# Side-chain swaps in a nanobody against a PepSY domain-containing protein

The target was a PepSY domain-containing protein from Mesorhizobium sp. YM1C-6-2.

Target sequence, possibly a single domain: MTANPAPAQNFCAARAEMVKSLADKFKENPTAVGQIDGSAVIEVFVSEKGSWTILATDTNGQSCVVSAGEGFEFNVAALGEGA

Starting nanobody, numbered sequentially: QVQLQESGGGLVQAGGSLRLSCAASGTIIDLDLMGWYRQAPGKERELVAGILDDGLKQYADSVKSRFTISRDNAKNTVYLQMNSLKPEDTAVYYCAASEWLSLDEEYWGQGTQVTVSS

The two are predicted to dock like this:
Amino acid sequence: MTANPAPAQNFCAARAEMVKSLADKFKENPTAVGQIDGSAVIEVFVSEKGSWTILATDTNGQSCVVSAGEGFEFNVAALGEGA
Amino acid sequence: QVQLQESGGGLVQAGGSLRLSCAASGTIIDLDLMGWYRQAPGKERELVAGILDDGLKQYADSVKSRFTISRDNAKNTVYLQMNSLKPEDTAVYYCAASEWLSLDEEYWGQGTQVTVSS
Repeated sequence: MTANPAPAQNFCAARAEMVKSLADKFKENPTAVGQIDGSAVIEVFVSEKGSWTILATDTNGQSCVVSAGEGFEFNVAALGEGA
Repeated sequence: QVQLQESGGGLVQAGGSLRLSCAASGTIIDLDLMGWYRQAPGKERELVAGILDDGLKQYADSVKSRFTISRDNAKNTVYLQMNSLKPEDTAVYYCAASEWLSLDEEYWGQGTQVTVSS
């Protein structure tokens, strides 16, 4: 079997509504952002309990869930102090 | 364990309406995302509509404005009101549900046939 079907379509909605749902239901707030070649952004939302959601938002303001889960931890080495 | 039971499918004339229902039962957990998918013969299964437990909705472009998804959280039931049906809407319609934090683990119903004749 060489081809896996694409995953079921991820849930998509206007970014403002997605952000509101994440904050209200999971207490997840924006924590990190990355850009994709100027056509879209990836945003990571994290709660104090460690639940997380990754959204991809296009230039039209539609956000789709990329993935979600539990057990989010920051890389503490990136927080270390250097000279 | 969650079980999903669809109902409401059948044969209808083009331009007509049907309402699908899907009730969840079994070990009760938060079914954050519920929705409807469909698969016509020889085609891939496609999303029709989805709804979160706070009421936020998503529709496929092909059914937008003609179909309305809703849910009753107290009954763990999702509905699909299908208006202005076209022969192209003929498919097996499947109910699906998942927890937000386990979106890759979906529960599925057995499917209900919708046939639209002209």

Every structure and binding verdict here came from computation, not from experiment.

## Step 1: I28T

The binder's I28, in CDR1, had no steady contact with the target. Threonine was predicted to be harmless. It found no partner either, and the starting design remained the template.

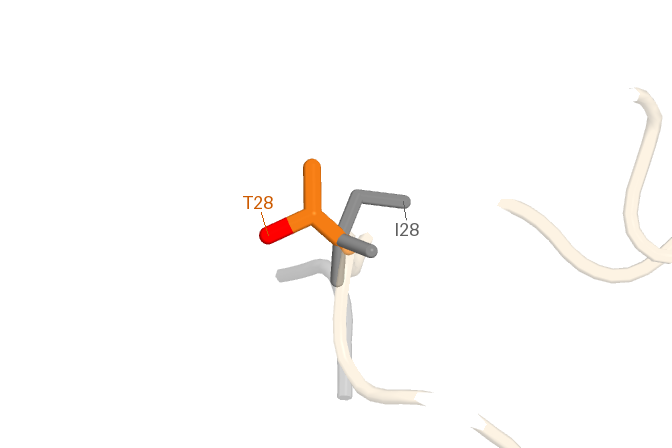
I28T, with the old side chain gray and the new one orange; target residues, blue in close-ups, are too distant to appear. These views use one predicted model apiece and draw its polar contacts as dashes; the text goes by what most predictions agree on, which may be fewer bonds.

## Step 2: D32Q

D32 in CDR1 formed a salt bridge with target K25. This swap was predicted to destabilize the complex and was dropped. Q32 rested against target F26 instead, probably a poor exchange for the charge pair.

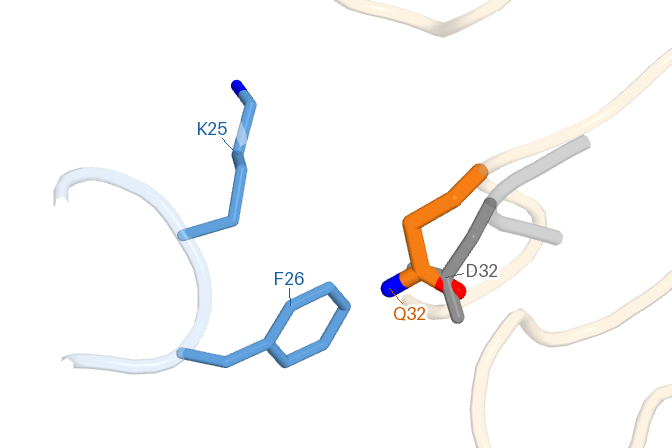
D32Q beside target K25 and F26.

## Step 3: K57R/L103V

K57 in CDR2 grazed target F11, while L103 in CDR3 lay against target V65. The pair was predicted to be harmful and was not kept. R57 stayed marginal, V103 met target Q9 instead of V65, and the pose shifted. Valine may have been too short, though its effect was not isolated.

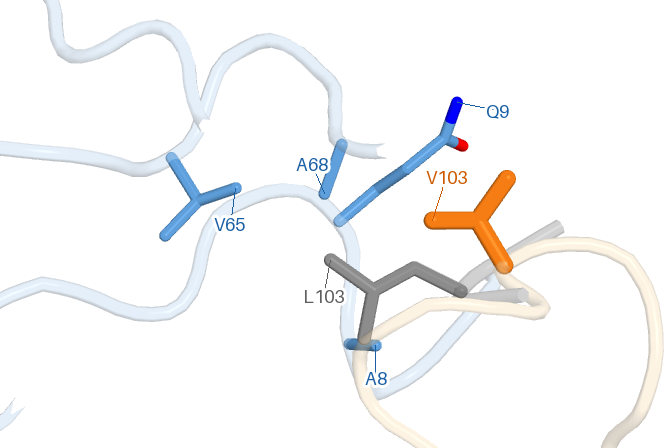
L103V with target A8, Q9, V65 and A68.

## Step 4: G50L

G50 in CDR2 hardly reached target F11. Leucine was predicted to stabilize the complex, and this variant became the template. Both L50 and the binder's W100 now pressed against F11, although L56 and W100 lost target M18. Better burial of the aromatic ring was the likely benefit.

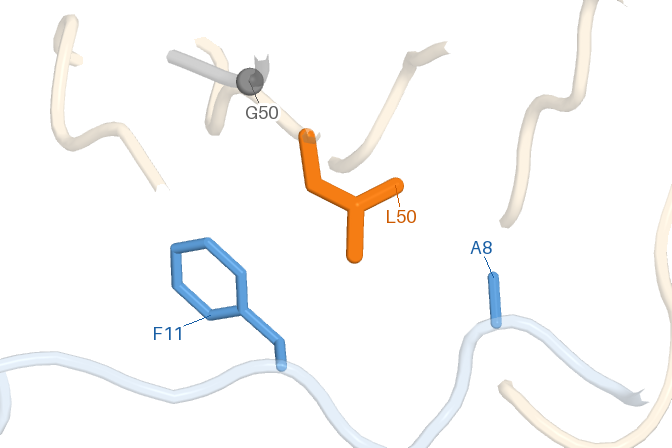
G50L near target A8 and F11.

## Step 5: D30S/L50G/E106Q

The binder's D30 had no steady partner, L50 covered target F11, and E106 skimmed target P5 through Q9. Together the swaps were predicted to be harmful, so the template stood. Q106 settled against target A8, but G50 scarcely touched F11. Losing the leucine plausibly contributed, given step 4.

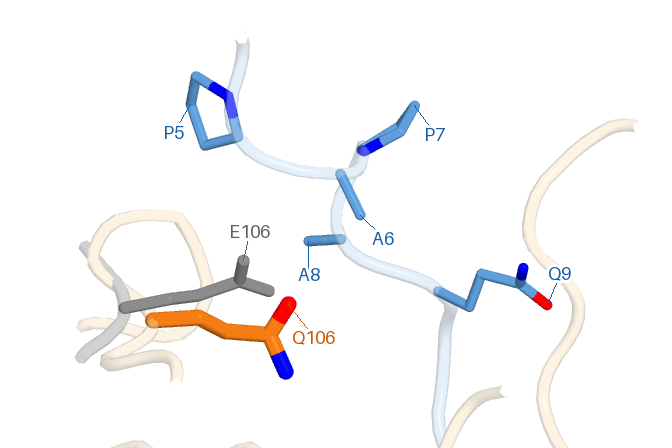
E106Q alongside target P5 through Q9.

## Step 6: L33F/E106V

L33 in CDR1 sat against target F11, and E106 brushed the target's N-terminal stretch. A large predicted destabilization ruled this pair out. F33 kept F11 and added target P7 and A8, while V106 met target A6 and P7. These added contacts did not explain the penalty.

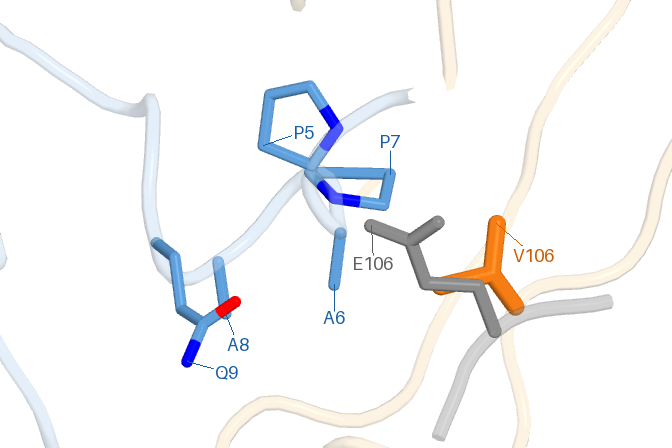
E106V alongside target P5 through Q9.

## Step 7: Q58K/D104S

Q58 in CDR2 touched target F11 and C12 and hydrogen-bonded to the C12 backbone, whereas D104 had no steady contact. The combination was predicted to be very harmful and was discarded. No reliable binding pose emerged. Disrupting the glutamine's backbone bond was one possible cause.

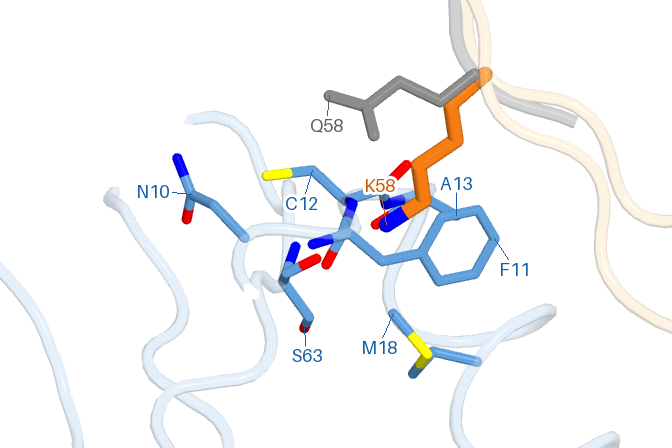
Q58K, overlaid on the template's pose, with target residues including N10, F11 and C12.

## Step 8: D32L/L50P

The binder's D32 paired with target K25, and L50 covered target F11. These swaps were predicted to destabilize the complex severely, leaving the template unchanged. The variant could not be placed with confidence. Leucine cannot form a salt bridge, and proline may have distorted the binder's backbone.

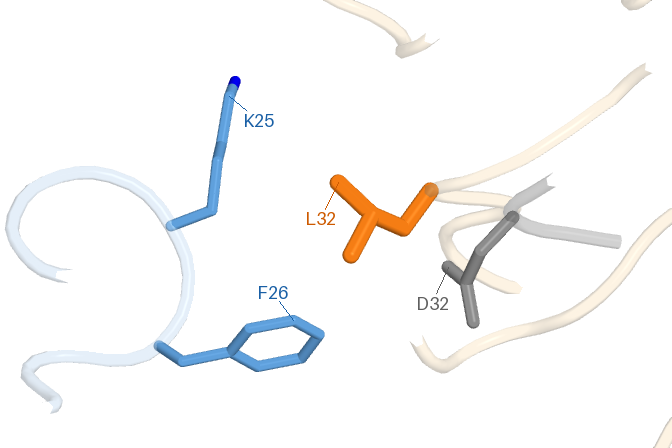
D32L with target K25 and F26.

## Step 9: D54G/L103D

D54 in CDR2 hydrogen-bonded to target S21, and L103 contacted target Q9 and V65. Predicted to be strongly harmful, the pair was dropped. G54 lost the bond, and D103 only grazed Q9. Removing a polar anchor and replacing a hydrophobic contact with a charge could both have mattered.

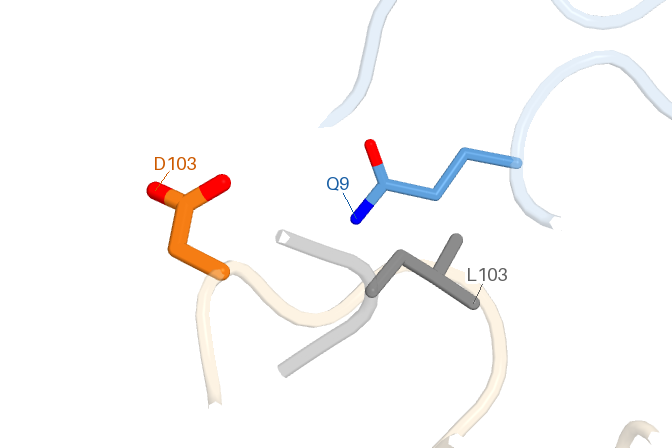
L103D near target Q9, with the old binder overlaid on the new pose.

## Step 10: D53V/L56M/L101I

The binder's D53 formed a salt bridge with target K25. L56 touched target F11, A13 and E17, and L101 touched target S51, G69 and E70. The trio was predicted to be very harmful and was rejected.

M56 added target M18, and I101 lost S51. V53 still touched K25, but the salt bridges from both binder positions 53 and 32 disappeared. Leaving that lysine without its acidic partners was a likely cost.

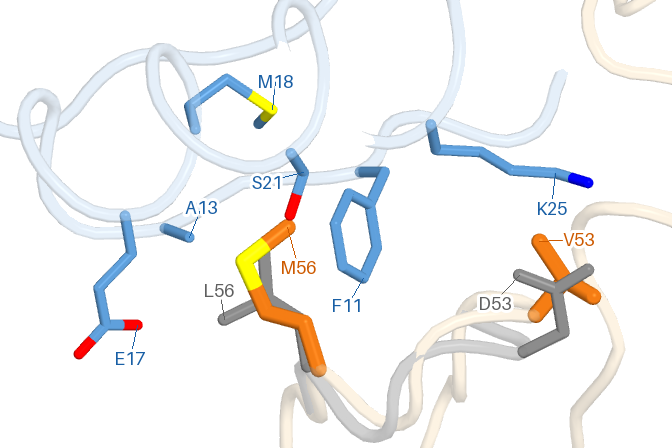
L56M and D53V with target F11, A13, E17, M18, S21 and K25.

## Step 11: W100T

W100 in CDR3 nestled among target F11, L22, F26, T53 and V65, with a hydrogen bond to T53. Threonine was predicted to destabilize the complex, so tryptophan stayed. T100 made no steady contact, the pose moved, and the binder's D32 lost target K25. A small side chain apparently could not span this largely hydrophobic patch between helix and strands.

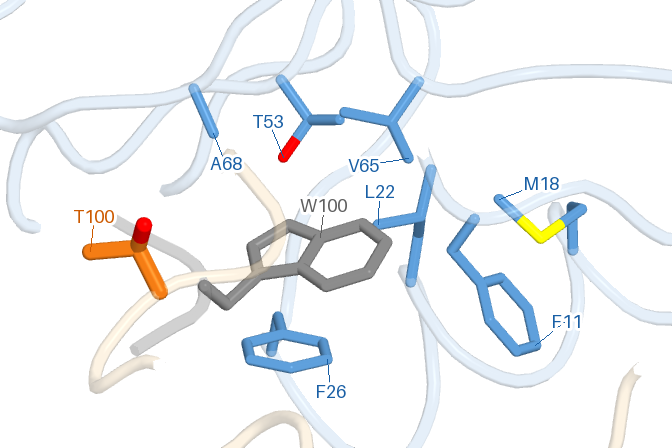
W100T among target F11, M18, L22, F26, T53, V65 and A68.

## Step 12: D30G/L50G/L101H

The binder's D30 lacked a steady partner, L50 covered target F11, and L101 lay across target S51, G69 and E70. This set was predicted to be helpful and became the template, returning position 50 to glycine.

H101 kept the leucine's contacts, added target F26 and A68, and hydrogen-bonded to target E28. G30 made no steady contact, and G50 barely reached F11. A ring able to both pack and hydrogen-bond may have outweighed the loss of L50, but histidine was never tested alone.

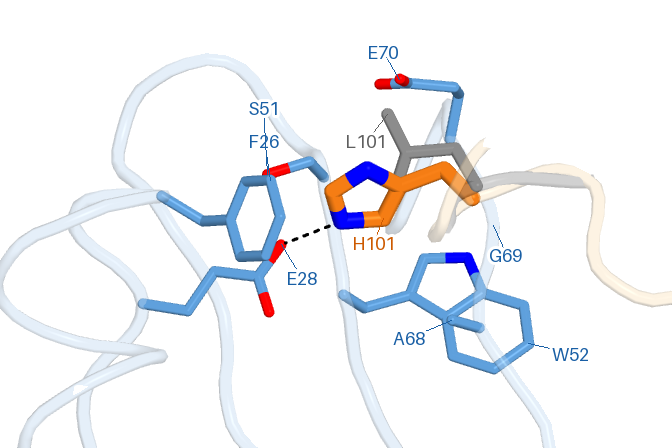
L101H with target F26, E28, S51, W52 and A68 through E70.

## Step 13: G50A/I51V/L103F

The binder's G50 and I51 only brushed target F11, while L103 touched target V65. The swaps were predicted to be neutral and were not adopted. A50 reached F11, V51 had no steady contact, and F103 moved to target S67. Small gains and losses may have cancelled.

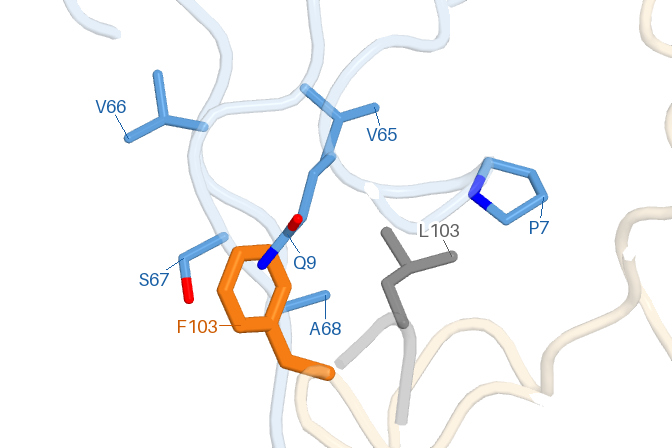
L103F near target P7, Q9 and V65 through A68.

## Step 14: L56F

L56 in CDR2 fitted against target F11, A13, E17 and M18. Phenylalanine was predicted to destabilize the complex greatly, and leucine was retained. F56 touched the same residues, so the contacts alone offered no explanation. The larger, rigid ring may have fitted the space poorly.

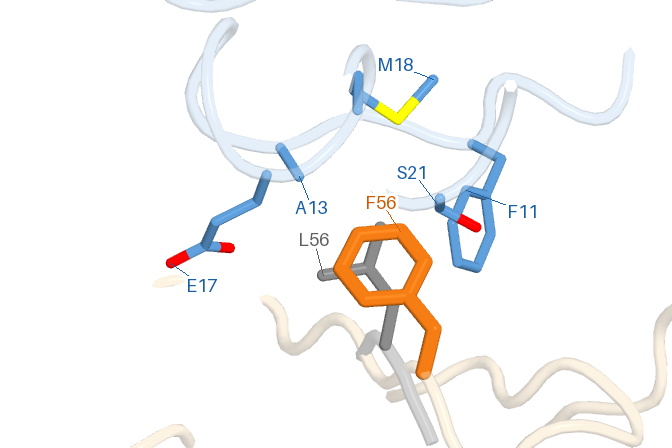
L56F among target F11, A13, E17, M18 and S21.

## Step 15: S98T

S98 in CDR3 had no steady target contact. The swap was predicted to be harmless, and the template did not change. T98 was similarly uninvolved. Elsewhere, the binder's L52 traded target F11 for K25, and Q58 bonded to the backbone of target N10.

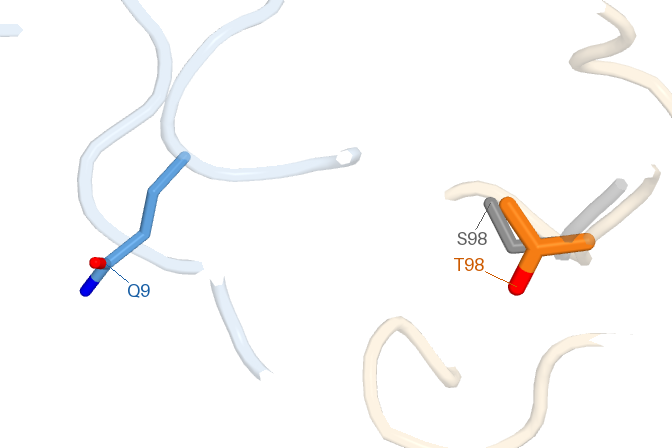
S98T near target Q9.

## Step 16: E99R/S102N

Neither E99 nor S102 in CDR3 held a steady contact with the target. The pair was predicted to stabilize the complex and entered the template. The new residues made no steady contacts either. The binder's L52 moved from target F11 to K25, and D32 lost target F26. These changes did not explain the gain, which might have reflected loop shape or overall charge.

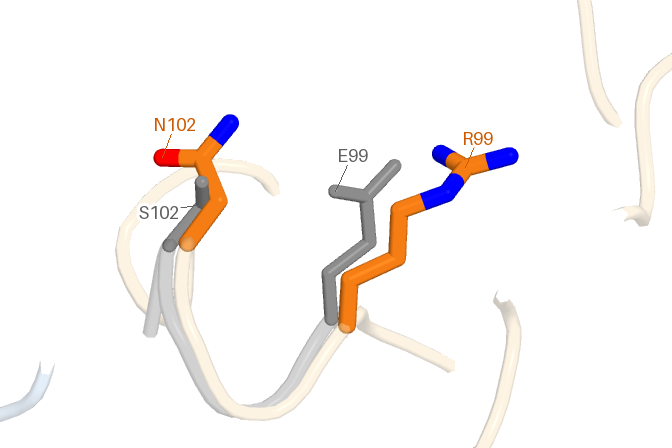
E99R and S102N, with no target residue close enough to draw.

## Step 17: L52M/L56I/Q58I

The binder's L52 touched target K25, and L56 touched target F11, A13, E17 and M18. Q58 contacted target F11 and C12 and bonded to the N10 backbone. The set was predicted to be very harmful and was discarded.

M52 added target F11 and F26, but I56 lost A13 and M18, and I58 kept only F11. The beta-branched isoleucines probably suited this surface less well, and I58 had no side-chain hydrogen bond to offer.

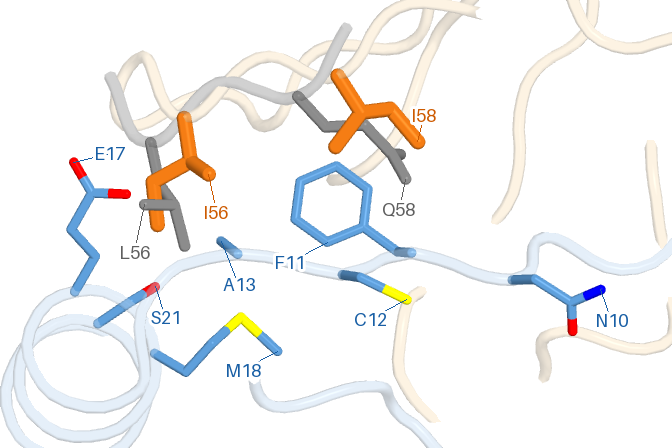
L56I and Q58I with target N10 through A13, E17, M18 and S21.

## Step 18: D53E/Q58L/L103E

The binder's D53 paired with target K25, Q58 engaged target N10 through C12, and L103 touched target V65. The variant was predicted to destabilize the complex and was set aside. E53 preserved the salt bridge, while L58 kept F11 and C12 without the N10 bond. E103 hydrogen-bonded to target S67 and the A68 backbone. Those new bonds seemingly failed to make up for the lost interactions.

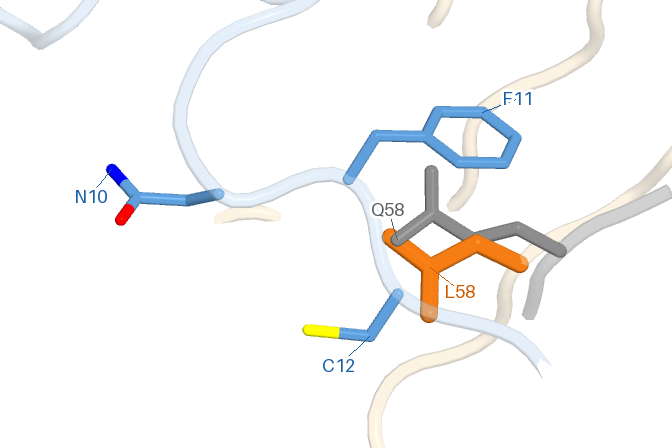
Q58L beside target N10, F11 and C12.

## Step 19: D53E/Q58M/L103F

Again, the binder's D53 held target K25, Q58 engaged target N10 through C12, and L103 met target V65. This combination was predicted to be harmful, and the template stood. E53 kept the salt bridge, M58 lacked the backbone bond, and F103 shifted to target Q9 and S67. Since F103 had appeared in a neutral set in step 13, suspicion fell on position 58, though E53 could also have contributed.

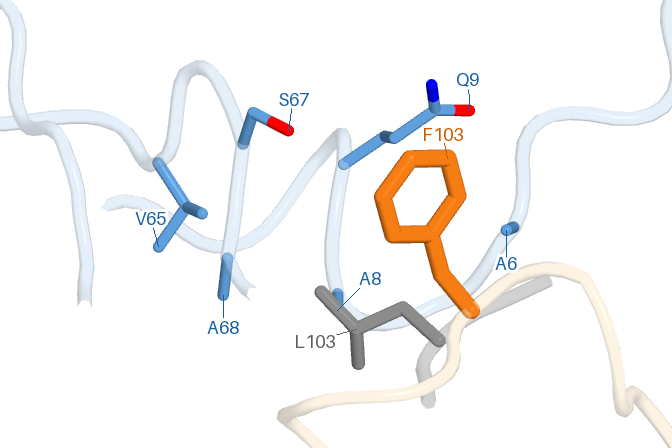
L103F with target A6, A8, Q9, V65, S67 and A68.

## The final design and what this target wants

The best design came from step 16 and carried D30G/E99R/L101H/S102N. Its complex was predicted to be far more stable than the starting one.

Final sequence: QVQLQESGGGLVQAGGSLRLSCAASGTIIGLDLMGWYRQAPGKERELVAGILDDGLKQYADSVKSRFTISRDNAKNTVYLQMNSLKPEDTAVYYCAASRWHNLDEEYWGQGTQVTVSS

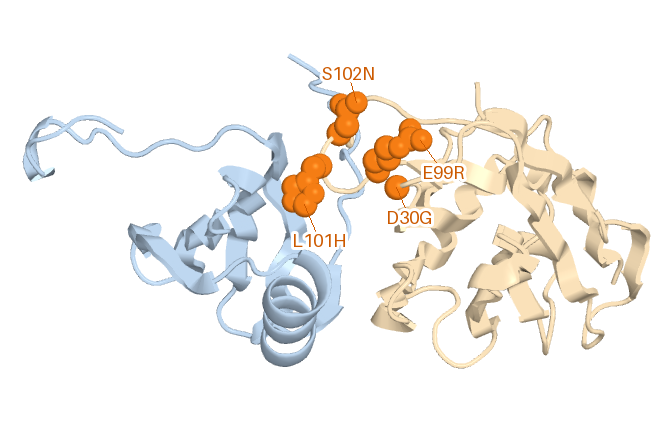
The final complex, with the target pale blue, the binder pale orange and side chains that differ from the start as orange spheres.

In CDR3, the predictions favored a large aromatic, W100, against target F11, M18, L22, F26 and V65, with a hydrogen bond to T53. Next to it, the best design had a polar ring, H101, that reached target F26 and E28, and an aliphatic L103 on target V65. R99 and N102 were favored as a pair without steady contacts of their own.

Around target F11, the predictions favored leucine at binder positions 33 and 56, plus Q58 for its hydrogen bond to the target backbone. L50 was predicted to help on its own but was never combined with H101. Along the target helix, the preferred binder residues were acidic: D32 and D53 near K25, and D54 bonded to S21.

The clearest predicted liabilities, each isolated by a single swap, were phenylalanine at 56, threonine at 100 and glutamine at 32. Evidence from combined swaps also argued against replacing Q58, removing the acids at 53 or 54, or putting an acid at 103. Extra contacts alone did not ensure a better prediction.